# A nanobody interface with a probable nicotinate-nucleotide adenylyltransferase

The target is a probable nicotinate-nucleotide adenylyltransferase from a candidate division WOR-3 bacterium: MQKIGIFGGAFDPIHIGHVILVQDVWENVELDKILFLVNYKPPHKEVYASFEDRFNMVKLAVEGIEYFEASDFEAVENIVPSYTVNVLERLKGKLKDAKFFLILGADQYQALTSWYNYNRLVEMVNFVVLKRPGWWLNVTNTEKVIFLDERLIDISSTEIRERIRQGKSIKYLVPEKVFHYITERGLYLRV

The starting binder is a nanobody: QVQLVESGGGLVRPGGSLRLSCAASGSIVSDLVVGWYRQAPGKQRELVARILTSGTLFYADSVKGRFTISRDNAKNAVYLQMNSLKPEDTAVYYCNAIDLKRGYDIYWGQGTQVTVSS

Co-folded model of the target and the binder:
Amino acid sequence: MQKIGIFGGAFDPIHIGHVILVQDVWENVELDKILFLVNYKPPHKEVYASFEDRFNMVKLAVEGIEYFEASDFEAVENIVPSYTVNVLERLKGKLKDAKFFLILGADQYQALTSWYNYNRLVEMVNFVVLKRPGWWLNVTNTEKVIFLDERLIDISSTEIRERIRQGKSIKYLVPEKVFHYITERGLYLRV
Amino acid sequence: QVQLVESGGGLVRPGGSLRLSCAASGSIVSDLVVGWYRQAPGKQRELVARILTSGTLFYADSVKGRFTISRDNAKNAVYLQMNSLKPEDTAVYYCNAIDLKRGYDIYWGQGTQVTVSS
């Protein structure tokens, strides 16, 4: 049975914090593979780069890391609305004999019971919860939920987009090939 | 090392025009992503216009239709033509370049003052 981590996001853009924290997950949870599941048309969230650009940047960020994979599954399957439970149910139908580990920040985990069809989601996956600045969770690991507090990284896609508009460098906030991609295509120049 | 020198700033009445020049040396301008930024007193620096190596152009909404960015490869320079100037265009204008051939290093000029008197 293959252990597969699911790291979903808009990745607008992907940044070095995403890669570092997910590397920690792979090492500490001993997963076989991690899917960077790029949101196609996330409900209630504005995206600034196209799906194609966001997916291409994730591919560049994980290039050469054999246990990371960029996934366009939401777009290929045209899942709208892309509630996590619906996406994972369809993915599970295609990846038989896989055990799923949904990777979340502590803030997302604290709101998890309000997610669409939460009870079904809990039946399908195990959770990996990453520490966030300002979110303290005084809990113990279980077979269903693993808490990691290996490190704190305070980098956000919002900060990166703002820096681009201001002409500030993002050179070390994103993987080098992602930096080149953003620069060459002029991404995030519009507010 | 890329060096950028801005020129063409000055004092102009509302409705007037100015043309800013950004002369590049140390690299050919067709290898650079070049942008104009501006900063008014007490405000954050903001993008005004950018030209990619492909020739693709970007403009801030506040200047769209009034400003035009262009590149002259023979003179190794980028220009910002500013028409229908308004008092809110008053700022120090900076040229910025990213060298796609040499590590994507970022270079700034020293800036040129544009003042639109109301």

The site lies near the target's C-terminus, spanning helical residues I164–Q166 and F179–R185 and the adjoining loops. The binder's framework meets target R165–G167, its CDR2 covers R185, G186 and L189, and its CDR3 reaches K171 and F179–E184. Numbering is sequential along each chain and follows no antibody scheme. All structures and binding outcomes here are computed predictions rather than measurements.

## CDR2 and the neighbouring loops

When introduced into the starting binder, F58→I has essentially no predicted effect on binding. Isoleucine lies against target G186 and L189 as phenylalanine does, so this nonpolar patch seems not to require an aromatic ring. The starting design remains the running best.

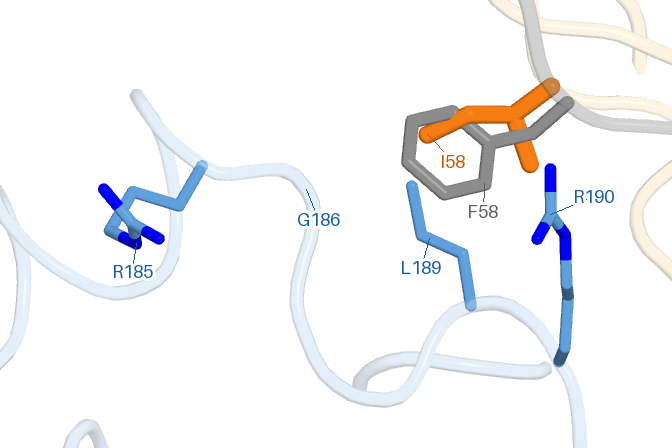
F58→I near target G186 and L189, with the old side chain in gray, the new one in orange and target residues in blue. Each close-up shows one of several predicted models, with close polar atoms joined by dashes; the text follows the consensus of the predictions, so the two can differ.

When F58→L is introduced instead, predicted binding declines sharply. The mutant cannot be placed reliably on the target. Leucine and isoleucine differ only in where they branch, which suggests that shape matters over G186 and L189.

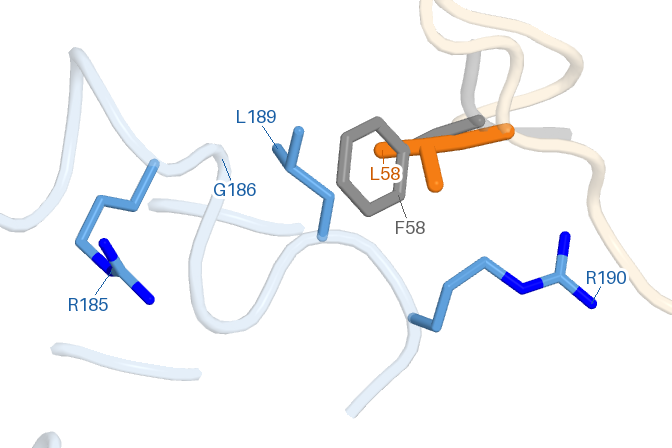
F58→L near target R185, G186, L189 and R190.

The expected effect of R50→F, G103→H and Y104→P together is that binding gets neither stronger nor weaker. F50 keeps the contact with target L189, while H103 makes no lasting contact. The tyrosine's contacts with target F179, H180, T183 and E184 disappear, as does the salt bridge from binder D105 to target K171. Other interactions may compensate: the P104 backbone hydrogen-bonds to K171, binder Y37 bonds to the target I164 backbone, and binder V33 and L100 meet T183 and H180, respectively. The mutations are not retained.

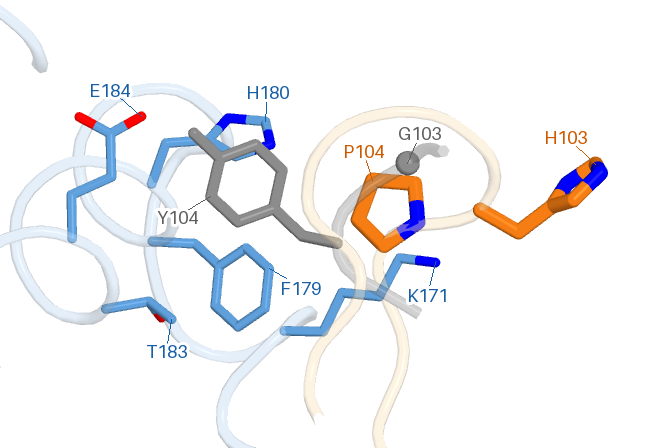
Y104→P and G103→H near target K171, F179, H180, T183 and E184.

Swap in F58→M and the nanobody is predicted to end up a much weaker binder, with no dependable binding position. Flexible methionine, like leucine, apparently cannot replace the ring over G186 and L189, so hydrophobicity alone seems insufficient.

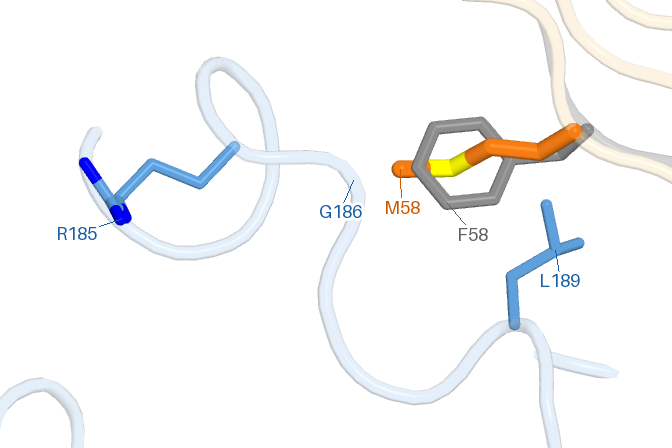
F58→M near target R185, G186 and L189.

V33→H, F58→Y and I98→Y are together predicted to weaken binding greatly. The original V33 grazes target T183 and I98 rests against it. Two rings could crowd that threonine, while Y58 brings a hydroxyl to a nonpolar patch, but the mutant's placement is too uncertain to distinguish these explanations.

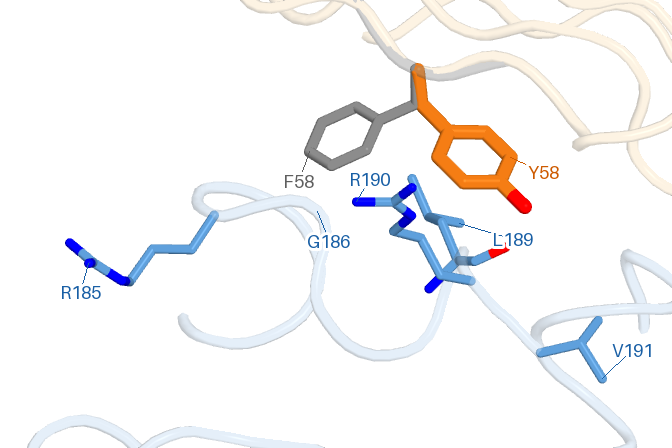
F58→Y, laid onto the earlier design's pose, near target G186, L189 and R190.

Introduced together, R50→P, L52→R and I98→L severely impair predicted binding. All three alter contact residues, and no credible complex forms. Proline may distort the strand facing target L189, and arginine puts a positive charge beside target R185, though no single mutation can be blamed.

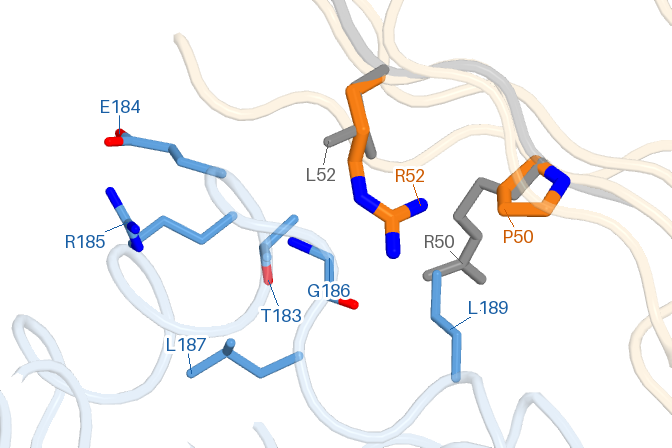
L52→R and R50→P, laid onto the earlier design's pose, near target R185, G186 and L189.

## CDR3 and CDR2 around target T183

When I98→T is introduced into the running best, predicted binding declines. Threonine still touches target T183, but it is smaller and more polar, and probably buries less nonpolar surface there.

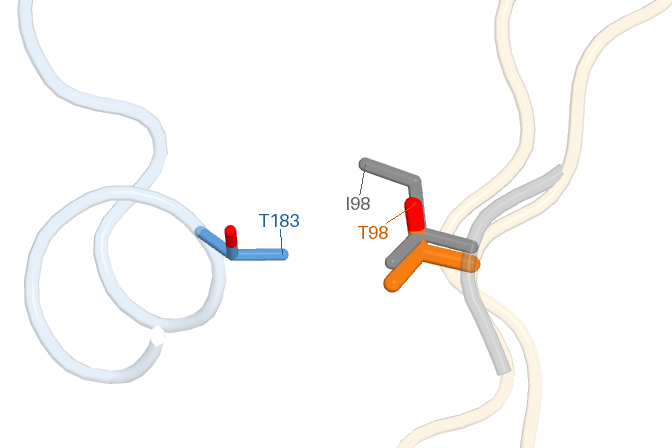
I98→T beside target T183.

The predicted effect of L100→T is that binding gets stronger. Leucine only brushes target T183 and E184, and threonine has no persistent contact, but the backbone of binder G103 gains a hydrogen bond to target K171. Replacing a poorly buried hydrophobic side chain may let CDR3 settle more favorably. This mutant becomes the running best.

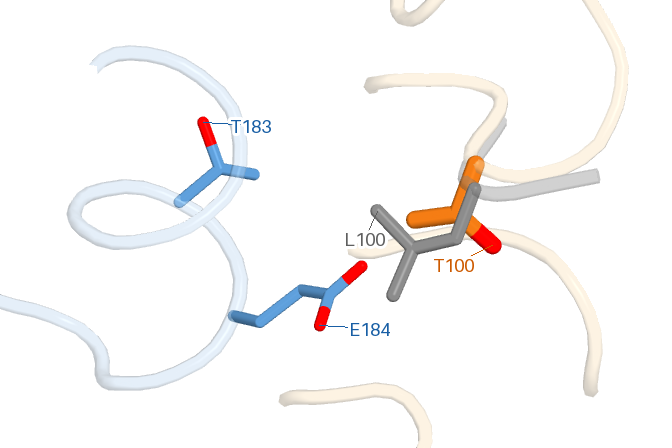
L100→T near target T183 and E184.

Swap in R50→I, F58→L and I98→Y and the result is a far weaker predicted binder. Its position on the target is unresolved, so the contacts with L189, G186 and T183 cannot be followed. F58→L is very damaging alone in the starting design and could suffice to explain this.

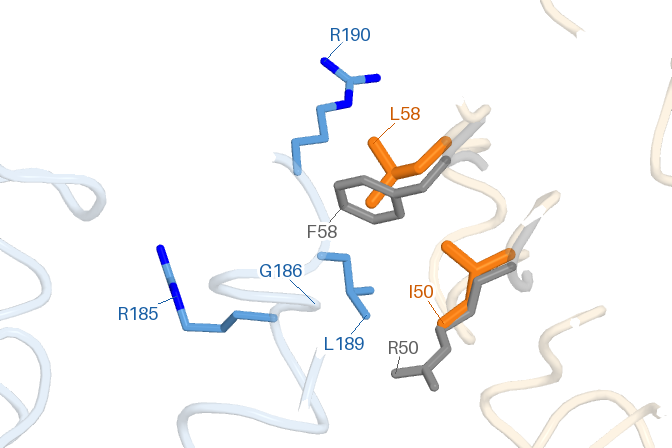
F58→L and R50→I near target G186, L189 and R190.

The combination of L52→W, I98→N and I106→Q is predicted to weaken binding severely, leaving no reliable arrangement of the two chains. Tryptophan may be too bulky over target G186, while the two amides replace hydrocarbon side chains against T183 and S169. Their separate effects are unknown.

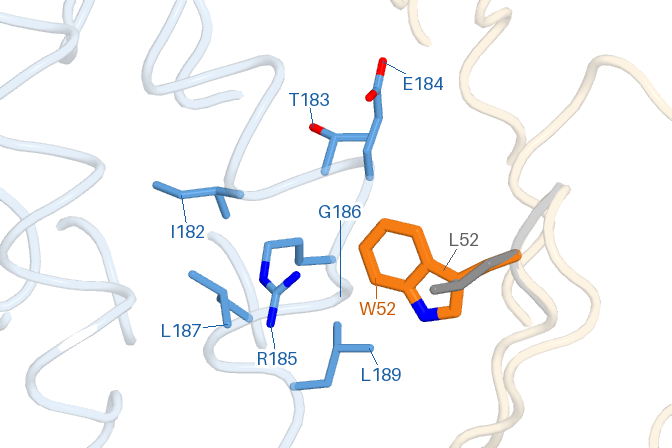
L52→W, laid onto the earlier design's pose, near target E184, R185 and G186.

When introduced into this binder, V33→S, L52→Y and I98→N also impair predicted binding greatly, again without a trustworthy complex. Like the preceding mutant, this one sets a large ring by target G186 and asparagine by T183, so the two may share a cause.

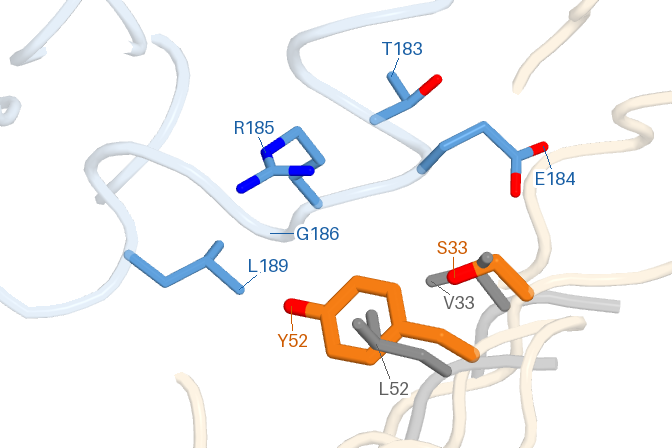
L52→Y and V33→S near target T183, R185 and G186.

## CDR3 along target G167–K171

When G103→N is introduced into the running best, predicted binding holds steady. The hydrogen bond to target K171 uses the binder's backbone, which either residue supplies. This single mutant is not adopted.

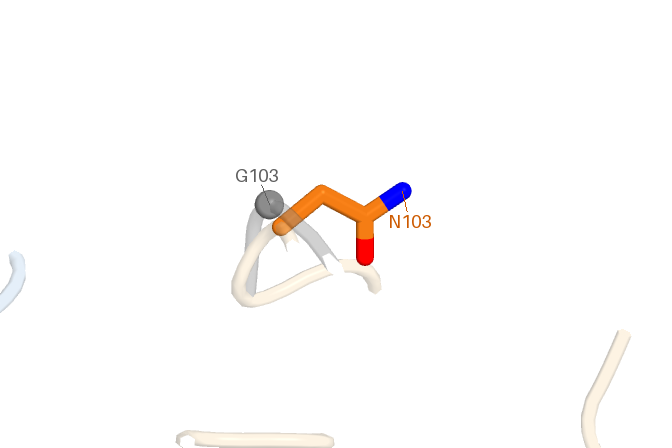
G103→N, with no target residue close enough to be drawn.

The predicted effect of V34→M, G103→N and I106→M together is that binding gets stronger. Position 34 has no regular target contact before or after, and N103 preserves the bond to K171. M106 gives up isoleucine's contact with target S169 and only skims G167, while binder Y37 gains a hydrogen bond to the target I164 backbone. Since G103→N is neutral alone, the gain probably involves one or both methionines, perhaps through a small shift in how the framework sits. All three mutations enter the running best.

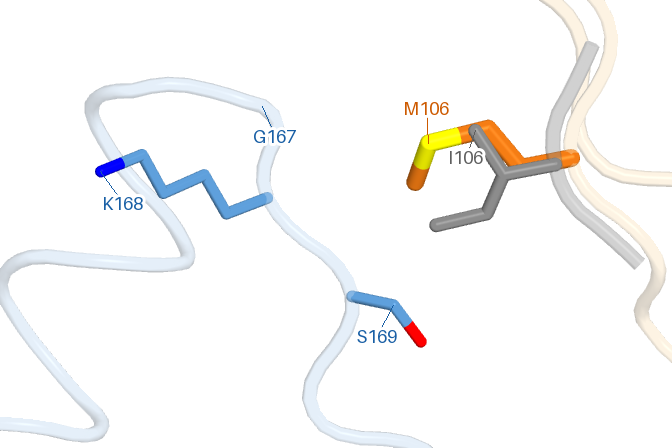
I106→M near target G167, K168 and S169.

## The loops across target F179–R190

Swap in F58→I on this background and the mutant is expected to bind much like the running best. Both side chains touch target G186, L189 and R190, supporting the earlier tolerance for isoleucine. Phenylalanine is kept.

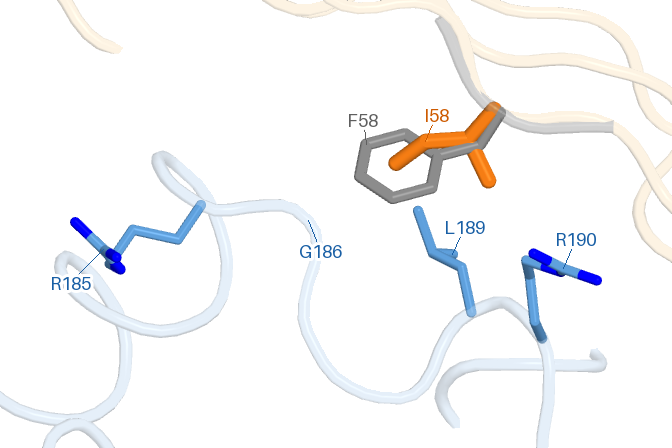
F58→I near target G186, L189 and R190.

Y104→H is predicted to weaken binding. Tyrosine lies along target F179, H180, T183 and E184 and hydrogen-bonds to E184, whereas histidine shifts toward K171 and E176, keeping only F179. Binder V33, T53 and I98 gain interactions with T183, E184 and F179, respectively, but these apparently do not make up for the larger ring's fit along the helix.

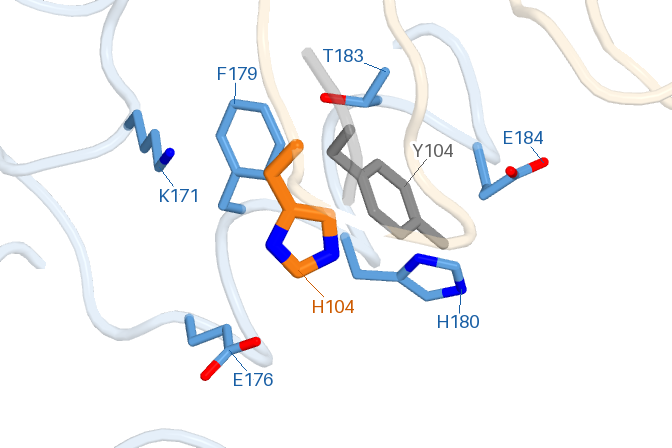
Y104→H near target K171, E176, F179, H180 and E184.

Introduced together, V29→S, V33→I and F58→I have no appreciable effect on predicted binding. Position 29 stays out of the interface, I33 meets target T183 more fully than valine, and I58 preserves the ring's contacts. The added contact brings no net gain, and the running best stands.

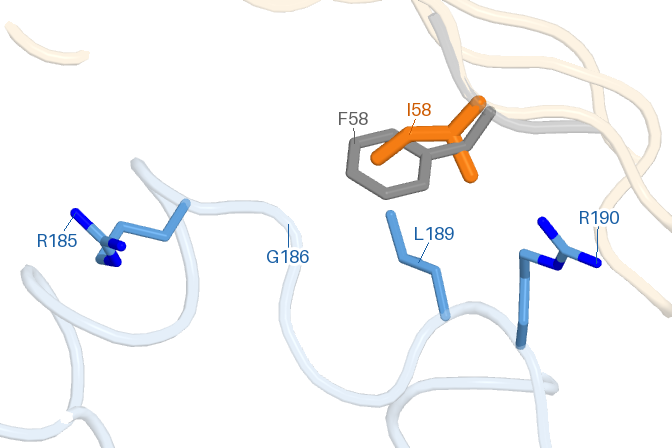
F58→I near target R185, G186, L189 and R190.

When L52→V, Y104→R and D105→F are introduced into the running best, predicted binding falls steeply and the mutant has no well-defined position on the target. F105 cannot form the salt bridge with target K171, and R104 could repel that lysine. Valine also shortens the side chain facing R185 and G186. Any of these may contribute.

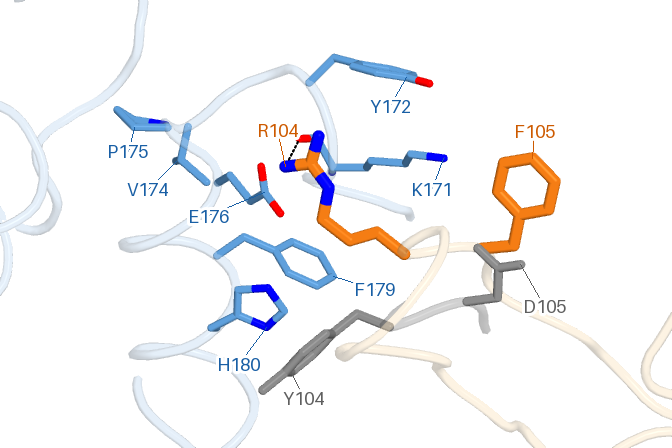
Y104→R and D105→F near target K171, E176, F179 and H180.

The computed effect of L52→I, Y104→F and D105→G is that binding gets weaker. F104 keeps the helix contacts but lacks the hydroxyl that bonds to target E184. G105 loses the salt bridge to K171, and I52 retains R185 but loses G186. The polar losses are a plausible cause, although neither is isolated.

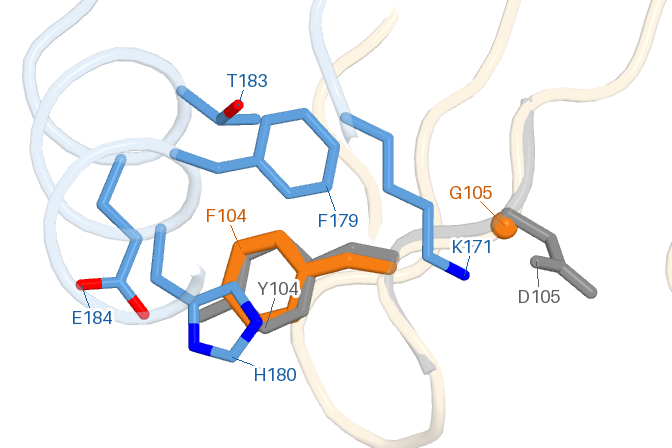
Y104→F and D105→G near target K171, F179, H180, T183 and E184.

## The complete interface

The best design overall carries V34→M, L100→T, G103→N and I106→M: QVQLVESGGGLVRPGGSLRLSCAASGSIVSDLVMGWYRQAPGKQRELVARILTSGTLFYADSVKGRFTISRDNAKNAVYLQMNSLKPEDTAVYYCNAIDTKRNYDMYWGQGTQVTVSS

It is predicted to bind far better than the starting nanobody, although confidence in the modelled interface is only moderate.

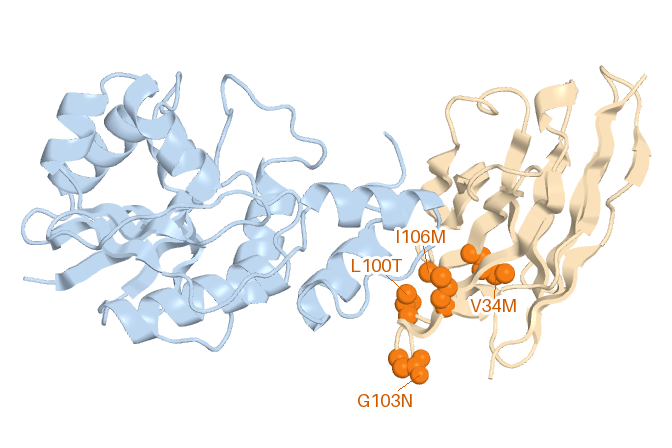
The final complex, with the target in pale blue, the binder in pale orange and side chains that differ from the start as orange spheres.

The predictions favor preserving the main contact residues while adjusting those around them. Binder Y37, R45 and L47 hydrogen-bond to the target backbone at I164–Q166, and W108 covers G167, though none of these is varied. Over target G186 and L189, binder position 58 suits phenylalanine or isoleucine, but not leucine or methionine. Leucine remains the safest choice at 52, although its replacements appear only in combinations. Against target T183, nonpolar isoleucine at 98 is preferred to threonine.

In CDR3, the predictions favor tyrosine over histidine at 104 to span the target helix and reach E184. They also favor aspartate at 105 and a backbone bond from 103 to engage K171, although one rearranged loop does comparably without the tyrosine or the salt bridge. At the margins, they favor threonine over leucine at 100 and the grouping of M34, N103 and M106. Changing several contact residues at once is best avoided, particularly with bulky or polar replacements at 52 and 98.